Editing a minibinder against an archaeal FeS cluster biogenesis protein

The starting design is a 77-residue, three-helix minibinder that lays its second and third helices against an FeS cluster biogenesis domain-containing protein from a Thermoprotei archaeon.

Target sequence: MKVEASREFLEELAKRNVKAVRVRLVEEVHEWTMCCAGDACVVVPKVVVEEGAGERLRFQVDGLEVYVSDEVASRAEGVIKLVVERGELRVIGVRLEAAYDVKSAYRQELPQWS

Starting design: HHHKKFSKKKYKKLKKKVKKKLKKYEEKGYEYDHNAQLLKAILKIMDDLMEYYEKHGDEEASAEMLMFLEFLFSNVQ

In silico complex, binder last:
Amino acid sequence: MKVEASREFLEELAKRNVKAVRVRLVEEVHEWTMCCAGDACVVVPKVVVEEGAGERLRFQVDGLEVYVSDEVASRAEGVIKLVVERGELRVIGVRLEAAYDVKSAYRQELPQWS
Amino acid sequence: HHHKKFSKKKYKKLKKKVKKKLKKYEEKGYEYDHNAQLLKAILKIMDDLMEYYEKHGDEEASAEMLMFLEFLFSNVQ
């Protein structure tokens, strides 16, 4: 696994005087309980970039220390690229898949959701 | 809630909107972005919802699930 950063990413961190970032996985949860349909839950994984050290894997990218969690590294597609999109620090090259589960009041009679 | 009926028209409209927005993310190389992942989940749930509705004809549960999907879509940037 390799880590790259766009020029824009490096410039943004230099502007902030940031020497280290950590790349980790968080989950956004969307859940409803419905009268007739029952419970539905959607979990959307998100890769976030935070200032500071703290994760197990360490990389050097043009004077920037990049720390990557095991969860992110295990999902990497060879190269992880740190970029800026619409003013936000973003990560490309990590395989993410939303998970969902739908349970109705009649769940026993519904197809299982994955 | 209890008297709502599943609207195939609303379902088809939503599915078109979701597919269109997901394609925009995919064309820009953002297929693994969390918004694109939420859109993919919406599509999968929509396919399962139509299968459920066609098998069971449960108007109220299916309408409620469609409302949930509309809410999820409203959270997509």

The binder's loop before helix 2 meets a charged target patch of Glu77, Glu85, Arg90 and Arg95. Helix 2 runs past target Val44, Leu96 and Tyr100, while helix 3 covers a largely nonpolar surface around target Trp32, Met34 and Val42 and reaches the target's Cys35 to Ala37 loop. All structures and outcomes here come from computation, not experiment. Each step edits the best design so far, called the working design.

Step 1 is Y30E/H34Q/E64K. Binder Tyr30 hydrogen bonds to target Glu85, His34 rests on target Lys46, and Glu64 hydrogen bonds to the backbone of target Cys36 and Ala37. All told, the variant is predicted to bind far more weakly, and it is dropped. It has no reliable pose, so new contacts cannot be read. One plausible cause is that lysine cannot accept backbone hydrogen bonds as glutamate can.

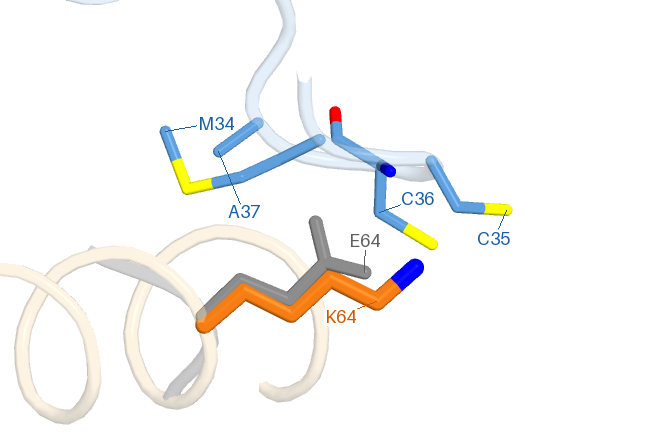
E64K laid onto the earlier design's pose, with the old side chain gray, the new one orange, and target Met34, Cys35, Cys36 and Ala37 blue. Only one of the repeated predictions is pictured each time, with dashes for its possible hydrogen bonds; some don't hold up in repeat predictions, and the text doesn't count them.

Step 2 is Y32F/K44R/E60D. Binder Tyr32 hydrogen bonds to target Glu77 and lies against Arg95, while binder Lys44 and Glu60 touch target Tyr100 and Cys36, respectively. The prediction is essentially no change, so the starting design stays. Phe32 keeps target Arg95 but lacks the hydroxyl for the hydrogen bond, Arg44 finds no lasting partner, and Asp60 still meets target Cys36. The lost contacts seem to matter little here.

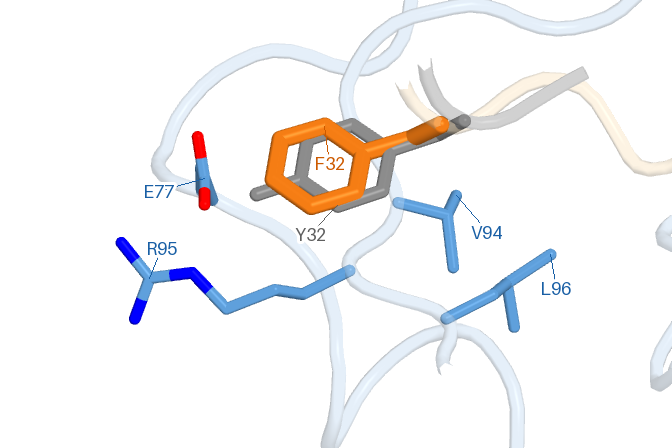
Y32F beside target Glu77, Val94, Arg95 and Leu96.

Step 3 is D48E/M50E/N75Q. Binder Asp48 hydrogen bonds to target Tyr100 and touches Trp113, binder Met50 has no regular partner, and Asn75 sits on target His30. The computed binding verdict is favorable, and this becomes the working design. Glu48 keeps the hydrogen bond and packs against target Tyr100 instead of Trp113, Glu50 stays off the interface, and Gln75 remains on target His30. Glutamate's extra methylene may fit the tyrosine better, though no edit is isolated.

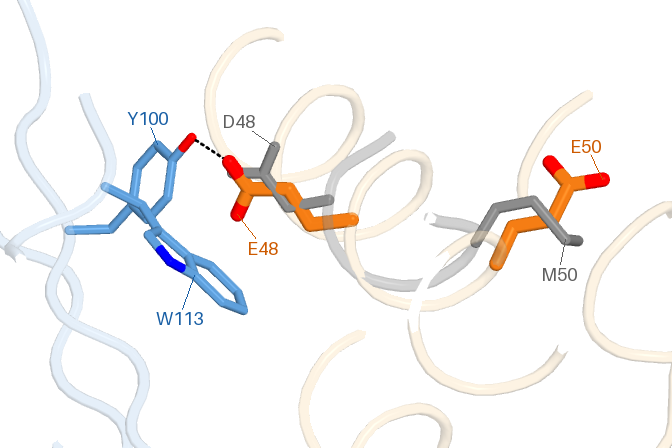
D48E and M50E, shown with target Tyr100 and Trp113.

Step 4 is N35D/I45L/M65F. Binder Asn35 makes no consistent contact, Ile45 lies on target Tyr100 and Val102, and Met65 nestles among target Met34, Ala37, Ala40 and Val102. With these edits, the modelled hold on the target loosens greatly, and they are discarded. Asp35 gains a salt bridge to target Arg90, but Leu45 and Phe65 both lose target Val102, and Phe65 also loses target Ala37. A rigid ring may fit this pocket less well than flexible methionine, and leucine branches differently from isoleucine.

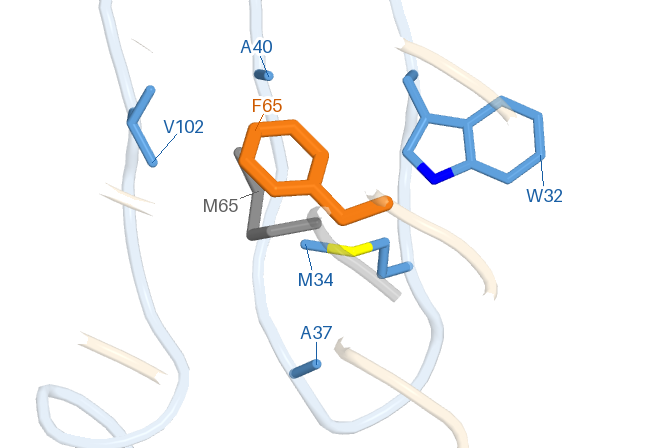
M65F among target Trp32, Met34, Ala37, Ala40 and Val102.

Step 5 is Q37A. Binder Gln37, in helix 2, hydrogen bonds to the backbone of target Leu96 and Ala98 and leans on Leu96 and Glu97. Compared with the working design, Q37A is predicted to enhance affinity, and it is carried forward. Alanine gives up those hydrogen bonds but keeps the packing. Binder Tyr32 now pairs backbone to backbone with target Leu96, and the backbone of binder Ile45 hydrogen bonds to target Tyr106. The smaller side chain probably lets the helix settle closer.

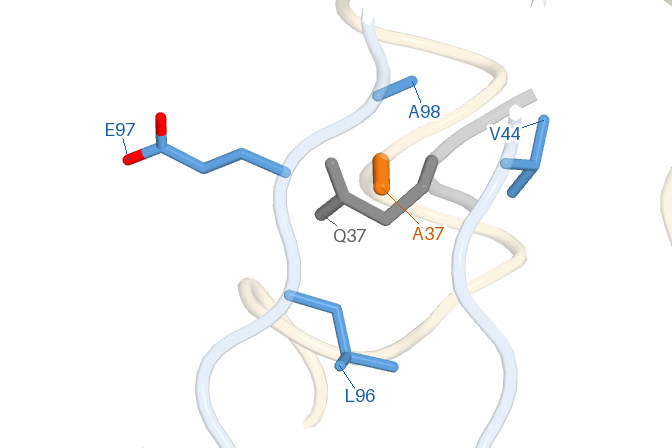
Q37A near target Val44, Leu96, Glu97 and Ala98.

Step 6 is L22A/Y30E/E70M. Binder Leu22 and Glu70 have no stable contacts, while Tyr30 hydrogen bonds to target Glu85 and touches Ile92. The modelled complex is about as tight as the working design's, and the edits are not kept. Glu30 sits near the like charge of target Glu85 but forms a salt bridge with target Arg90, so repulsion and attraction may cancel.

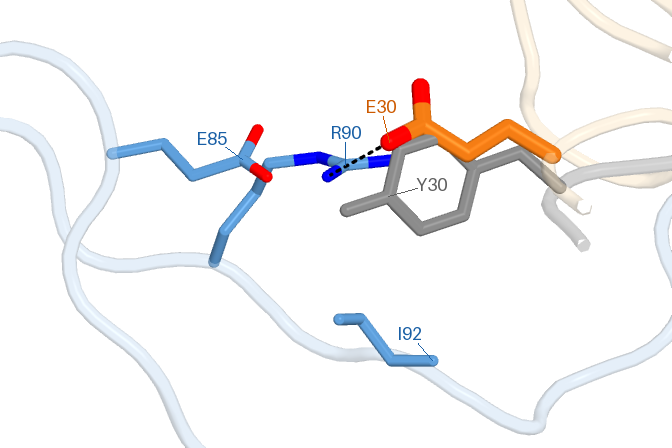
Y30E with target Glu85, Arg90 and Ile92.

Step 7 is E70M alone, at a helix 3 position that does not engage the target. The variant is predicted to bind much as before, and the working design stands. Methionine finds no partner either, which likely explains the indifference.

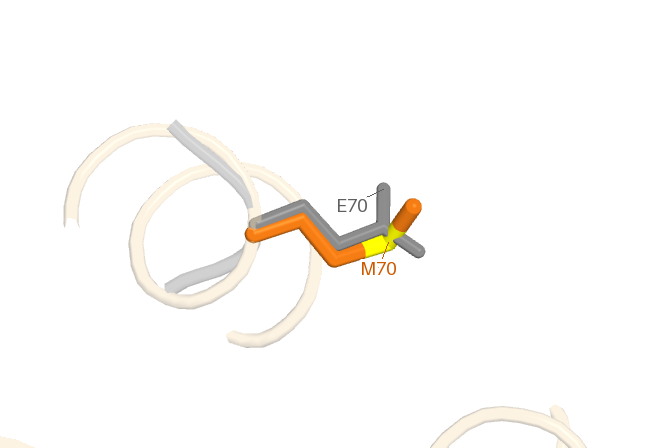
E70M, with no target residue close enough to be drawn.

Step 8 is H34N/A37V/I45L. Binder His34 touches target Lys46, binder Ala37 meets target Leu96 and Glu97, and Ile45 fits against target Tyr100, Val102 and Tyr106. The prediction is a large regression from the working design, so the set is dropped. Asn34 adds a hydrogen bond to the target's Val47 backbone and Val37 reaches target Val44, but Leu45 retains only target Tyr100. Leucine again looks like a poor shape here, although valine could also undo the close approach that alanine seemed to allow.

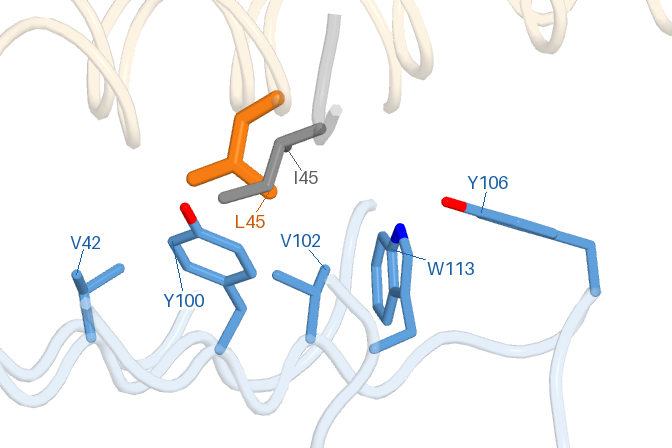
I45L near target Val42, Tyr100, Val102, Tyr106 and Trp113.

Step 9 is I45R/L49Y/F68W. Binder Ile45 occupies the target's Tyr100, Val102 and Tyr106 patch, Leu49 also touches target Tyr106, and Phe68 covers target His30, Trp32, Ala40 and Val42. The computed binding verdict is strongly unfavorable, and nothing is kept. No trustworthy pose emerges to explain it, but enlarging all three side chains and putting a charge on a nonpolar patch could well disrupt the fit.

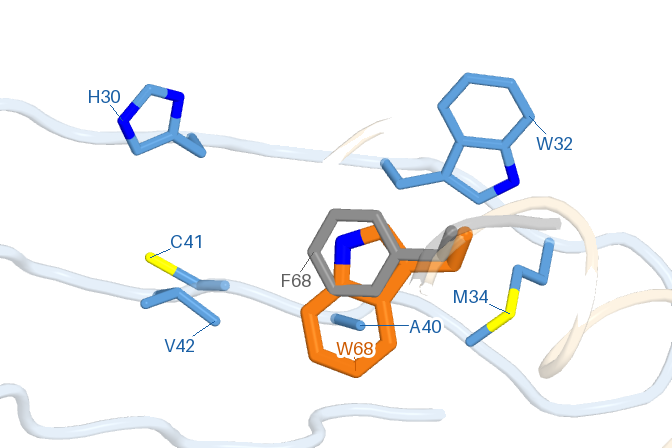
F68W with target His30, Trp32, Met34, Ala40 and Val42.

Step 10 is D33T/E60Q/Q75R. Binder Asp33 forms a salt bridge with target Arg90, Glu60 touches target Cys36, and Gln75 rests on target His30. The binder's predicted hold loosens, and the edits are set aside. Thr33 loses the bridge and only grazes target Leu96, while Gln60 and Arg75 keep their partners. Contacts with target Tyr106 also fall away. Any of these losses, or the shift toward positive charge, might contribute.

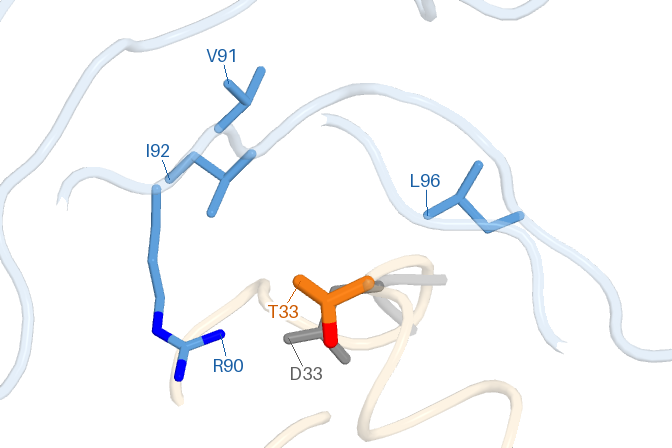
D33T beside target Arg90, Val91, Ile92 and Leu96.

Step 11 is I45L/E48K/E64K. Binder Ile45 and Glu48 both engage target Tyr100 and Tyr106, and Glu64 holds the backbone of the target's cysteine loop. The combination is predicted to reduce affinity sharply and is rejected. The variant cannot be placed with confidence. Reversing the charge of both hydrogen-bonding glutamates is a likely burden, on top of the questionable leucine.

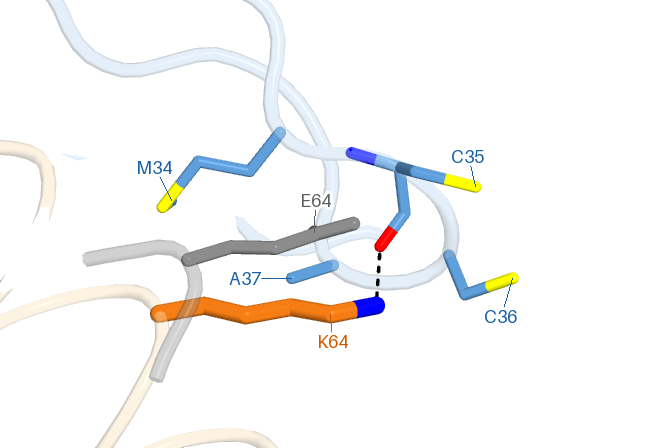
E64K with target Met34, Cys35, Cys36 and Ala37.

Step 12 is E64R. Binder Glu64 lies along target Met34, Cys35 and Cys36 and hydrogen bonds to the backbone of target Cys36 and Ala37. The modelled complex is less tight than the working design's, so glutamate stays. Arginine merely brushes the loop, and binder Glu60 and Ala61 lose target Cys36. This suggests that the loop offers backbone NH groups, which suit a carboxylate better than another donor.

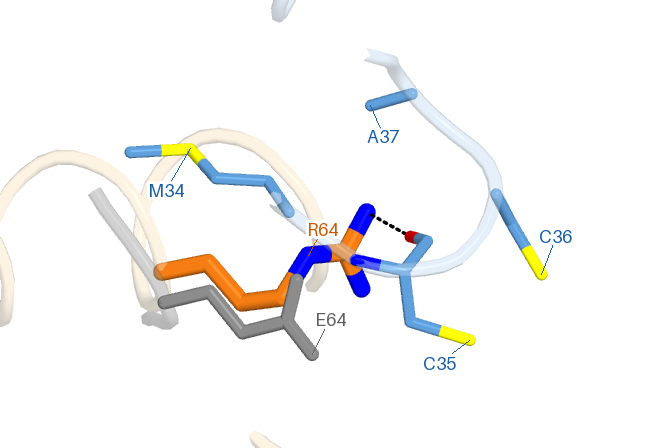
E64R beside target Met34, Cys35, Cys36 and Ala37.

Step 13 is I45Q/F68M/Q77H. Binder Ile45 sits on target Tyr100, Val102 and Tyr106, Phe68 covers the patch around target Trp32, and the terminal Gln77 skims target Glu88. Overall, the variant is expected to bind far more weakly, and it is discarded. The pose shifts, Gln45 disengages, Met68 touches only target Trp32 and Met34, and His77 hardly reaches target Arg86. Weakening both hydrophobic anchors at once is the probable cause.

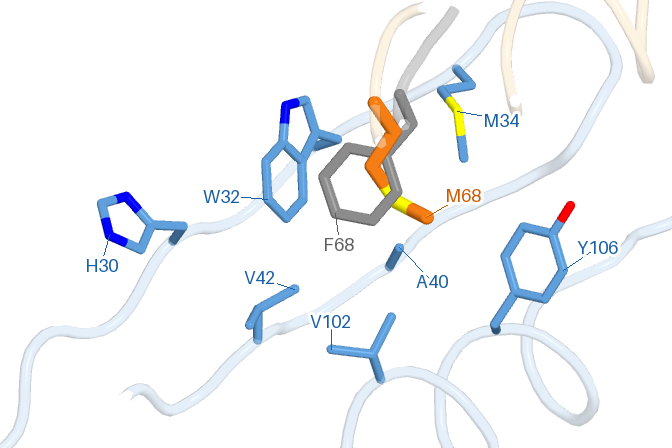
F68M with target residues including His30, Trp32, Met34, Ala40 and Val42.

Step 14 is Y30R/A36G/E70M. Binder Tyr30 hydrogen bonds to target Glu85 and lies on Ile92, while binder Ala36 and Glu70 have no lasting contacts. The prediction is an improvement, and this becomes the working design. Arg30 forms a salt bridge with target Glu85 and still lies on Ile92. Binder His34 gains a hydrogen bond to target Glu28 and contact with Val44, although binder Asp33 loses its bridge to target Arg90. The new charge pair is an appealing explanation, and E70M alone is neutral, but Gly36 may contribute too.

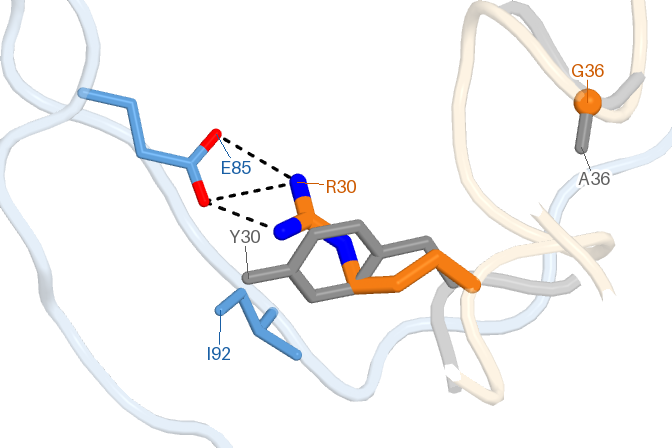
Y30R and A36G, shown with target Glu85 and Ile92.

Step 15 is E64L. Binder Glu64 now hydrogen bonds to the backbone of target Cys35, Cys36 and Ala37. The computed binding verdict is unfavorable, so the edit is dropped. Leucine makes only glancing contact with target Met34 and Cys35, and binder Glu60 and Ala61 again lose target Cys36. Since an uncharged replacement also costs, the missing hydrogen bonds explain this position better than positive charge alone does.

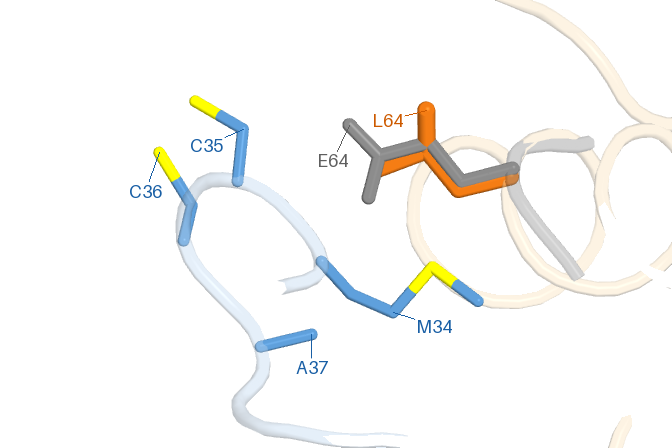
E64L next to target Met34, Cys35, Cys36 and Ala37.

Step 16 is L38F. Binder Leu38, in helix 2, rests on target Val44. The edit is predicted to roughly preserve affinity and is not adopted. Phe38 keeps target Val44 and reaches His30, but binder Phe68 loses that same histidine, so one contact may simply replace another.

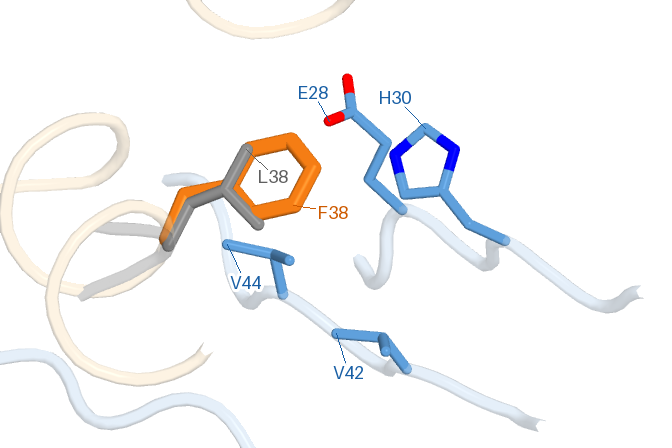
L38F near target Glu28, His30, Val42 and Val44.

The best design overall is the one from step 14, carrying Y30R/A36G/Q37A/D48E/M50E/E70M/N75Q. It is predicted to bind far better than the start, with a confidently modelled interface.

Final design: HHHKKFSKKKYKKLKKKVKKKLKKYEEKGREYDHNGALLKAILKIMDELEEYYEKHGDEEASAEMLMFLMFLFSQVQ

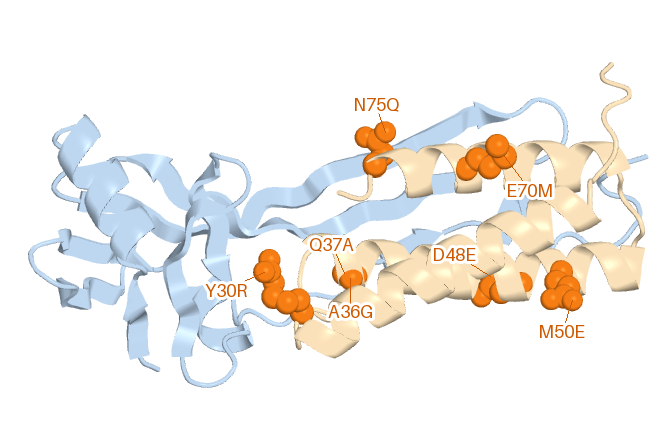
The whole final complex, with the target pale blue, the binder pale orange and the side chains that differ from the start as orange spheres.

For this target, the predictions favor a glutamate at binder position 64 to hydrogen bond with the backbone of the target's cysteine loop, since arginine and leucine each cost predicted affinity on their own. They also favor keeping well-fitted hydrophobic side chains: Ile45 against target Tyr100 and Val102, Met65 among target Met34, Ala40 and Val102, and Phe68 over target Trp32 and Val42. That evidence comes only from combined edits. Binder position 37 does best small, with alanine apparently allowing backbone pairing to target Leu96. Glu48 at target Tyr100 and Arg30 at target Glu85 belong to favored combinations, though neither is tested alone.

Binder positions 32, 38 and 70 appear to tolerate the substitutions tried. What the predictions argue against is removing the acceptor at binder position 64, or changing the shape or polarity of the anchors at 45, 65 and 68, even when a new hydrogen bond or salt bridge appears elsewhere.